Design review: an antibody Fv against single-strand DNA-binding protein

Target, single-strand DNA-binding protein (RFA1, RPA1, rpa): MTTIDEAKNMRSGINVEGTVERKSEVRNVNTKAGSTVDVADAMLVDNGMEIKITLWAEDANNIQNGDKIKIENGYTNEFKGEVQLGKGKFGKLEKI

Starting Fv, numbered sequentially along each chain: VH: QLQLQESGPGLVKPSETLTLTCTVSGGSIDTENTFWVWIRQPPGKGLEWIGHIFPGEPPLYNPSLKSRVTVSVDTSKNQFSLKLNSVAATDTALYYCAREISNKERSGIDIWGQGTLVTVSS VL: QSALTQPASVSGSPGQSITISCTGTSSDIENTNLISWYQQHPGKAPELMIYKVSKRPSGVSDRFSGSKSGNTASLTISGLQAEDEADYYCSSLGSGRRIVFGGGTKLTVL

Predicted starting complex, target first:
């Protein structure tokens, strides 16, 4: 398990826990494959540290503010200068 | 043992498109914690990162090349590819494909192809 | 011009220690541990020597060590040998999630 600040300095293989806060509204976006997918943004918060997370598909709808979650084998990217965490193709996200 | 081999033309005319393919053997391209990378080195000059792709995610590109470059993966052929549009003499370089590993314990570009020289000339 | 600044050349005698510097911004050096060093012999592909500032891959001699202080990362080669004569590149993966390389340093063993 890594801290949120450690996760900001990693690219993949990230195992982190925290509480979901400031979840955005769910929006439906087009994929490059021509289908649609639900997405929401939120913050993952633990021990006074925080990182932006992106919730895709069923996670966008099922995860709510106040939920405690675990991300295993997560992946970070950067958008508009901000590091964002997601579970990626190889990761898992679950309520704990 | 994982190995990478570049393939493609050695000579490309100005304004044309350079396409290179990297064949991955000894392992799957569709692998966690692994970034598939293109790097080039003009003769007598330093290394320049072109871009990379993490399976399932959009590629990232060097901002100086972003308008001209595409990196893609073909998992059925265990290959990833570089396309560079509108080439000029300044695109003459040795082109490497490479594997970057990234997890809590490891990082860095630890497996490199042998490189393939591409000359842009009329 | 490289985002990471390295000296163009360094030299040393067999058995000595030398250090190659790599200076960048806070986002490229100070605020990340995703810093690597590569050795490249003429006509060969680069080889990873150091990752995460100071760690060595299996098979890399413990004569190679890495460190950083502030906005400068350093590669130190102790017990200098003739085969250490090569080009050396630092790299960083900072806030862009994009790899930047230093301009390279030619090490000459006299």

All structures and outcomes described here were computed, and none was measured by experiment.

1. What heavy-chain F54→Y, L60→N and E100→D did together was strengthen predicted binding. In CDR-H2, N60 made a hydrogen bond to target N77, where leucine had held no steady contact. Y54 packed against target S12, Y75 and F90 as phenylalanine had, and the shorter D100 in CDR-H3 kept the salt bridge to target R11. Light-chain G96 lost its backbone hydrogen bond to target E78, and light-chain R97 left target V83. The new polar contact may have helped, but no edit was tested alone. This variant became the working design.

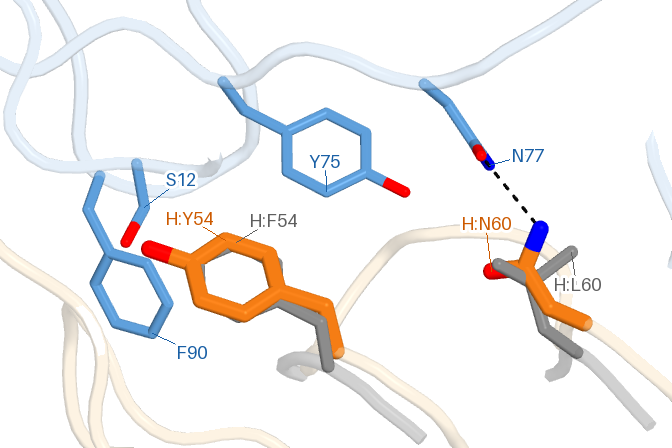
Heavy-chain F54→Y and L60→N near target S12, Y75, N77 and F90, with old side chains gray, new ones orange and target residues blue. Dashes in these pictures mark polar contacts in a single prediction; the text follows the consensus of the predictions, so the two can differ.

2. Binding to the target was assessed for heavy-chain G56→W, and the variant was predicted to bind far less strongly than the working design. This CDR-H2 glycine had only grazed target K89, whereas tryptophan packed against it. That added contact did not explain the loss; the loop may have needed glycine's backbone freedom. The edit was dropped.

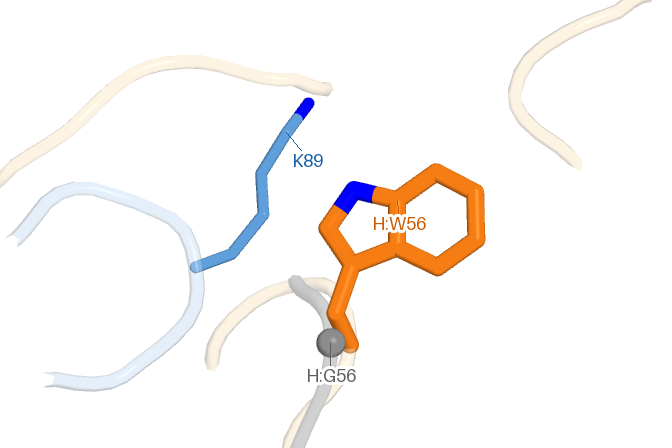
Heavy-chain G56→W beside target K89.

3. With heavy-chain F35→R and S102→N and light-chain L93→E, predicted binding went down sharply. All three original residues had packed against target R11, and heavy-chain F35 had also met target S12 and Y75. The variant could not be placed reliably on the target, so its contacts were unknown. Putting two charges into the nonpolar surroundings of target R11, one of them positive, was a plausible cause. None of the edits was kept.

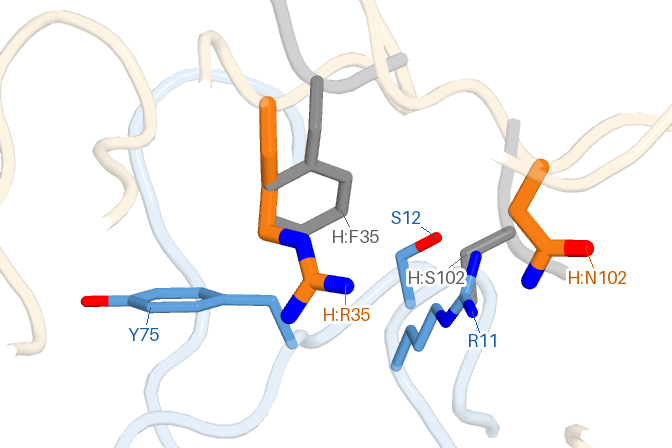
Heavy-chain S102→N and F35→R with target R11, S12 and Y75.

4. Next came heavy-chain P55→L, which helped predicted binding. Both proline and leucine at this CDR-H2 position lay against target F90, and heavy-chain K104 gained a contact with target T2. The larger, more flexible leucine may have fitted the aromatic ring better, although its contact partner was unchanged. L55 joined the working design.

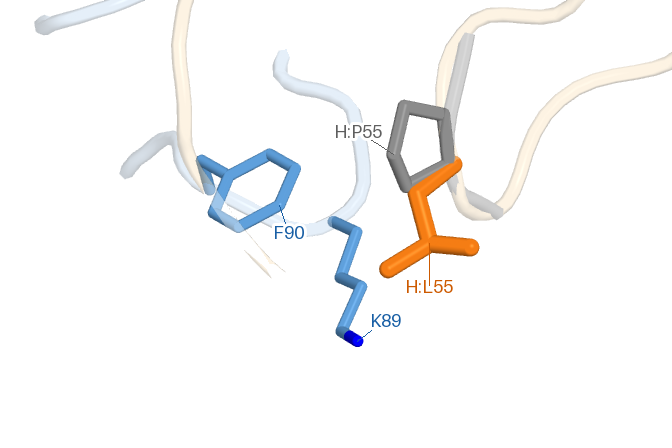
Heavy-chain P55→L near target K89 and F90.

5. Heavy-chain F35→E, Y54→L and L55→W appeared highly detrimental to modelled binding. Between them, the replaced residues had covered target R11, S12, Y75 and F90. No dependable arrangement of the new complex emerged. Removing two aromatic rings from this patch, one in favor of a charge, probably cost more than tryptophan could restore, but the effects could not be separated. The working design stood.

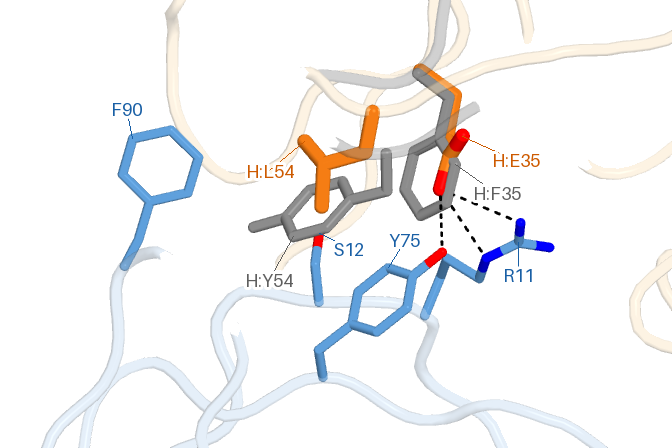
Heavy-chain F35→E and Y54→L with target R11, S12, Y75 and F90.

6. For heavy-chain E32→W, there was reason to expect much weaker binding. The CDR-H1 glutamate had hydrogen-bonded to target N73 while resting against target F90. Tryptophan touched both but made no such bond, and neighboring heavy-chain N33 lost its hydrogen bond to target S12. Light-chain G96 regained its bond to target E78, yet bulk seemed a poor substitute for the polar contacts of CDR-H1. Heavy-chain E32 was retained.

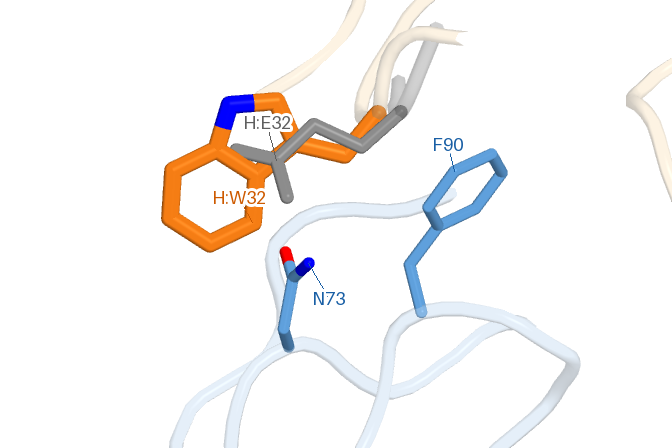
Heavy-chain E32→W beside target N73 and F90.

7. What heavy-chain S102→Y and light-chain T32→S did to predicted binding was strengthen it. In CDR-H3, serine had touched target R11 and made a backbone hydrogen bond to target S12. Tyrosine gave up that bond but spread across target M10, R11 and S12. In CDR-L1, threonine had only brushed target N9, and serine held no steady contact. Elsewhere, target E78 gained a backbone hydrogen bond with light-chain G96 and a salt bridge with light-chain R97 in place of simple packing, while heavy-chain K104 left target T2. Both edits entered the working design.

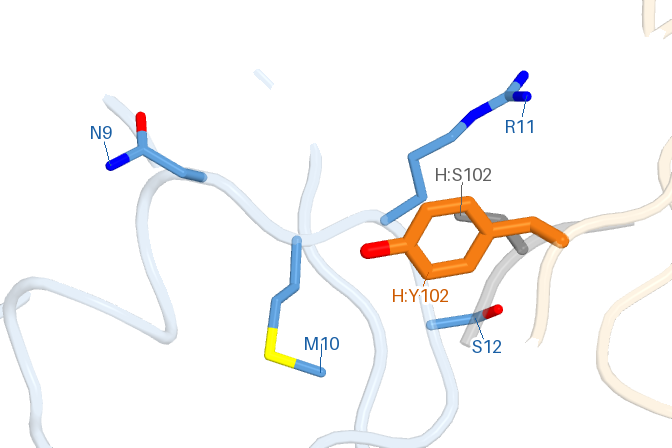
Heavy-chain S102→Y with target N9, M10, R11 and S12.

8. The reversal heavy-chain Y102→S was assessed alone, and the variant was predicted to bind less strongly than the working design. Serine recovered the backbone hydrogen bond to target S12 but no longer reached target M10, and both light-chain bonds to target E78 disappeared. Because light-chain S32 remained, this isolated a benefit of the tyrosine, probably from its broad ring covering the target loop. Y102 stayed.

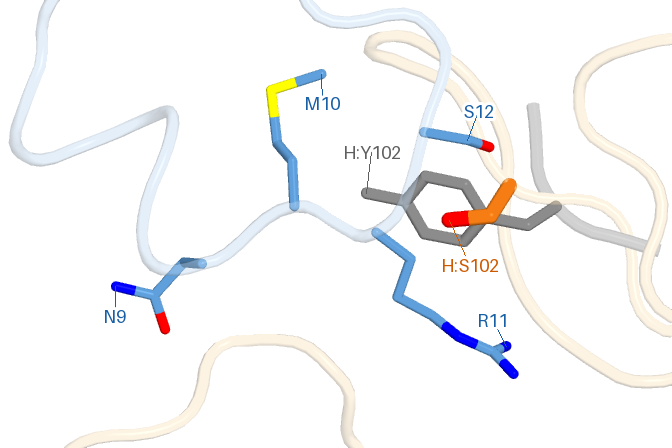
Heavy-chain Y102→S with target N9, M10, R11 and S12.

9. With heavy-chain F35→M and E57→P, computed binding fell steeply. Methionine in CDR-H1 still met target R11 but lost target Y75, while proline in CDR-H2 packed against Y75 as glutamate had. Heavy-chain N33 lost its hydrogen bond to the backbone of target G13, and the light-chain bonds to target E78 went too. Either the missing ring or a stiffened loop could have been responsible. Neither edit was carried forward.

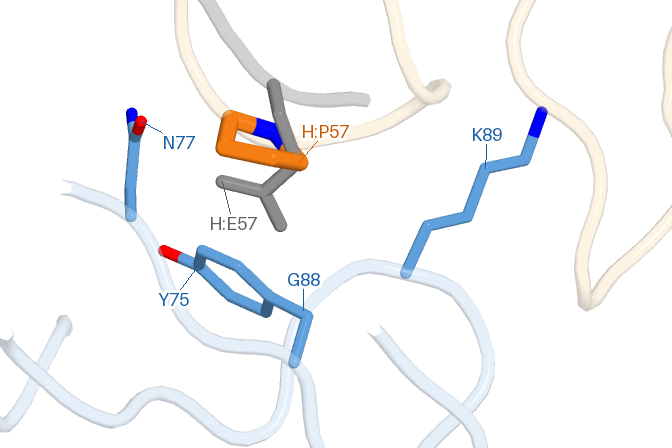
Heavy-chain E57→P near target Y75, N77, G88 and K89.

10. Next was light-chain R97→V, which badly hurt predicted binding. This CDR-L3 arginine had hydrogen-bonded to target T76 and the backbone of target K8 and M10, packed against target N77, and formed a salt bridge with target E78. Valine merely rested against N77 and E78, and light-chain G96 lost its bond to the latter. The site evidently suited a long, positive side chain with several hydrogen-bond donors, so arginine was kept.

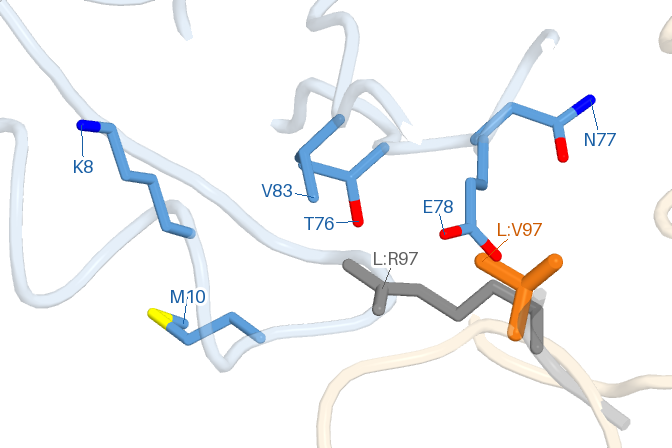
Light-chain R97→V among target K8, M10, T76, N77, E78 and V83.

11. Heavy-chain D30→Q and D100→Y with light-chain S95→V appeared severely detrimental to predicted binding. Heavy-chain D30 and D100 had formed salt bridges with target K89 and R11 respectively, whereas light-chain S95 had scarcely reached target E78. The variant's position on the target was too uncertain to assign contacts. Losing both charge pairs was a likely explanation, though no edit was isolated. The variant was set aside.

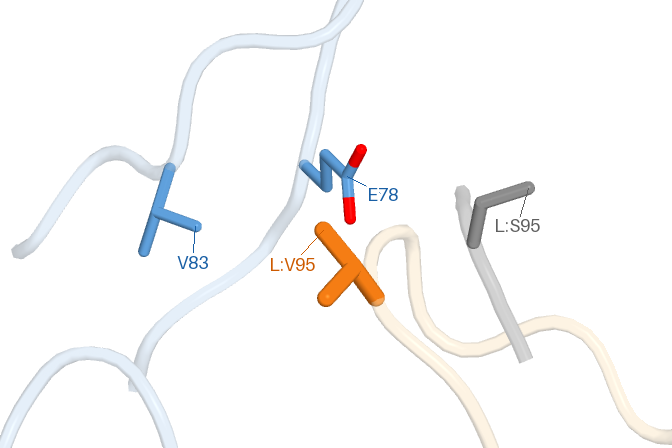
Light-chain S95→V near target E78 and V83, with the variant laid onto the earlier design's pose.

12. For heavy-chain Y54→L and Y102→S, there was reason to expect far weaker binding. Leucine kept target Y75 but lost target S12 and F90, and serine again gave up target M10. Heavy-chain F35 shifted from target Y75 to S12, and the light-chain bonds to target E78 were lost. New contacts from heavy-chain N33 to target S12 and N73 did not compensate. The drop exceeded that for Y102→S alone, suggesting that the ring at heavy-chain 54 mattered in its own right. Both tyrosines remained.

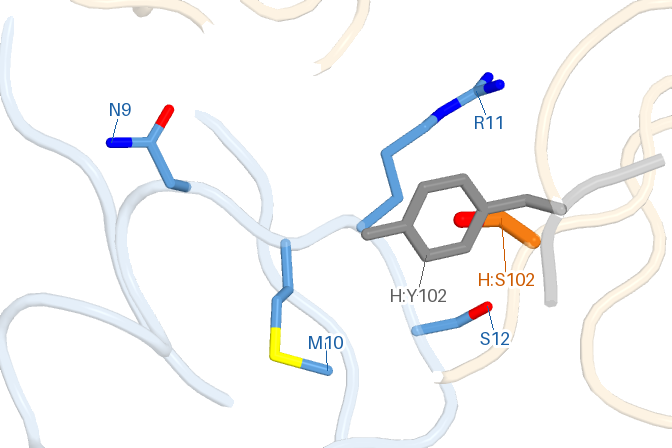
Heavy-chain Y102→S beside target N9, M10, R11 and S12.

13. What heavy-chain Y54→F and L55→G did to modelled binding was weaken it greatly. Phenylalanine held target S12 and Y75 but lost target F90, which glycine hardly reached. Target Y75 gained a hydrogen bond with heavy-chain E57 but lost heavy-chain F35, and the light-chain bonds to target E78 broke. Phenylalanine had reached F90 in the starting design, so removing the neighboring side chain may have loosened the loop. Both edits were discarded.

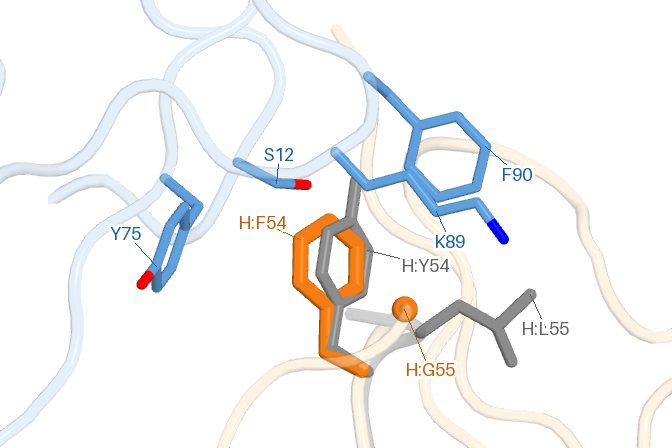
Heavy-chain Y54→F and L55→G with target S12, Y75, K89 and F90.

14. Binding was assessed for heavy-chain T31→L with light-chain L34→E, and the variant was predicted to bind less strongly than the working design. Heavy-chain position 31 only skimmed target F90 with either residue. The CDR-L1 leucine had packed against target R11, but glutamate found no steady partner despite its complementary charge. Heavy-chain Y102 gained a hydrogen bond to the backbone of target R11, while light-chain R97 lost its bond to target K8. The lost leucine packing may have explained the decline. Neither edit was adopted.

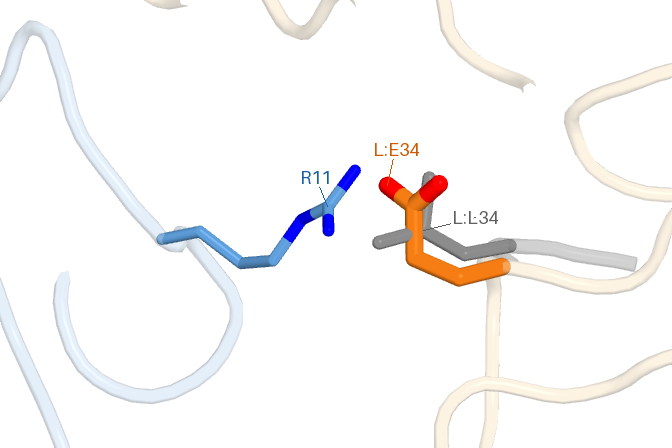
Light-chain L34→E beside target R11.

15. Heavy-chain F35→L appeared strongly detrimental to predicted binding. Like methionine earlier, leucine kept target R11 and lost target Y75. Heavy-chain D100 gained a backbone hydrogen bond to target R11, but the light-chain bonds to target E78 vanished. This single edit suggested that hydrophobicity was not enough here, and that a flat ring was needed to span R11 and Y75. F35 was kept.

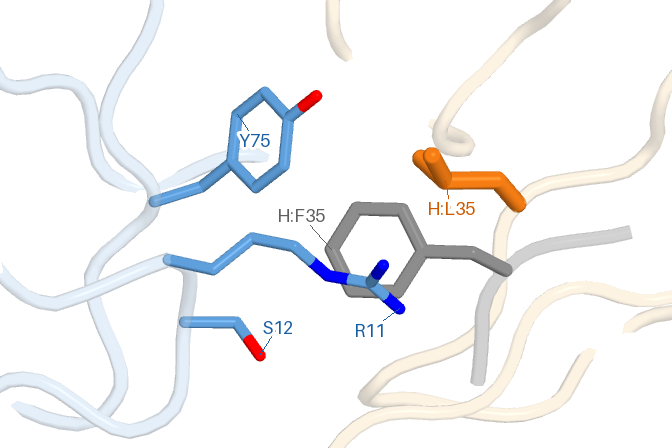
Heavy-chain F35→L with target R11, S12 and Y75.

The best design overall was variant 7, carrying heavy-chain F54→Y, P55→L, L60→N, E100→D and S102→Y, and light-chain T32→S. It was predicted to bind far more strongly than the starting Fv, with a confidently modelled interface.

Final sequence: VH: QLQLQESGPGLVKPSETLTLTCTVSGGSIDTENTFWVWIRQPPGKGLEWIGHIYLGEPPNYNPSLKSRVTVSVDTSKNQFSLKLNSVAATDTALYYCARDIYNKERSGIDIWGQGTLVTVSS VL: QSALTQPASVSGSPGQSITISCTGTSSDIENSNLISWYQQHPGKAPELMIYKVSKRPSGVSDRFSGSKSGNTASLTISGLQAEDEADYYCSSLGSGRRIVFGGGTKLTVL

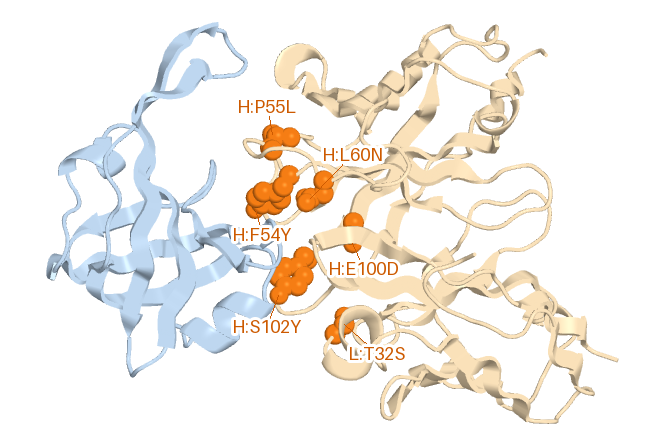
The whole final complex, with the target pale blue, the binder pale orange and side chains that differ from the start as orange spheres.

The predictions favored a binder that surrounded target R11 with an acid at heavy-chain 100, aromatic rings at heavy-chain 35 and 102, and leucines at light-chain 34 and 93. Over target Y75 and F90, they favored a ring at heavy-chain 54 beside leucine at 55. Polar contacts mattered too, most clearly those of light-chain R97 with the target backbone, T76 and E78, and of heavy-chain E32 with target N73. Heavy-chain D30 and N60 paired with target K89 and N77, though neither was tested alone. The predictions disfavored replacing the interface rings with smaller side chains, putting tryptophan at heavy-chain 32 or 56, and exchanging light-chain R97 for a short nonpolar residue. They also went against variants that removed the salt-bridging acids or put charges in place of the nonpolar residues around target R11.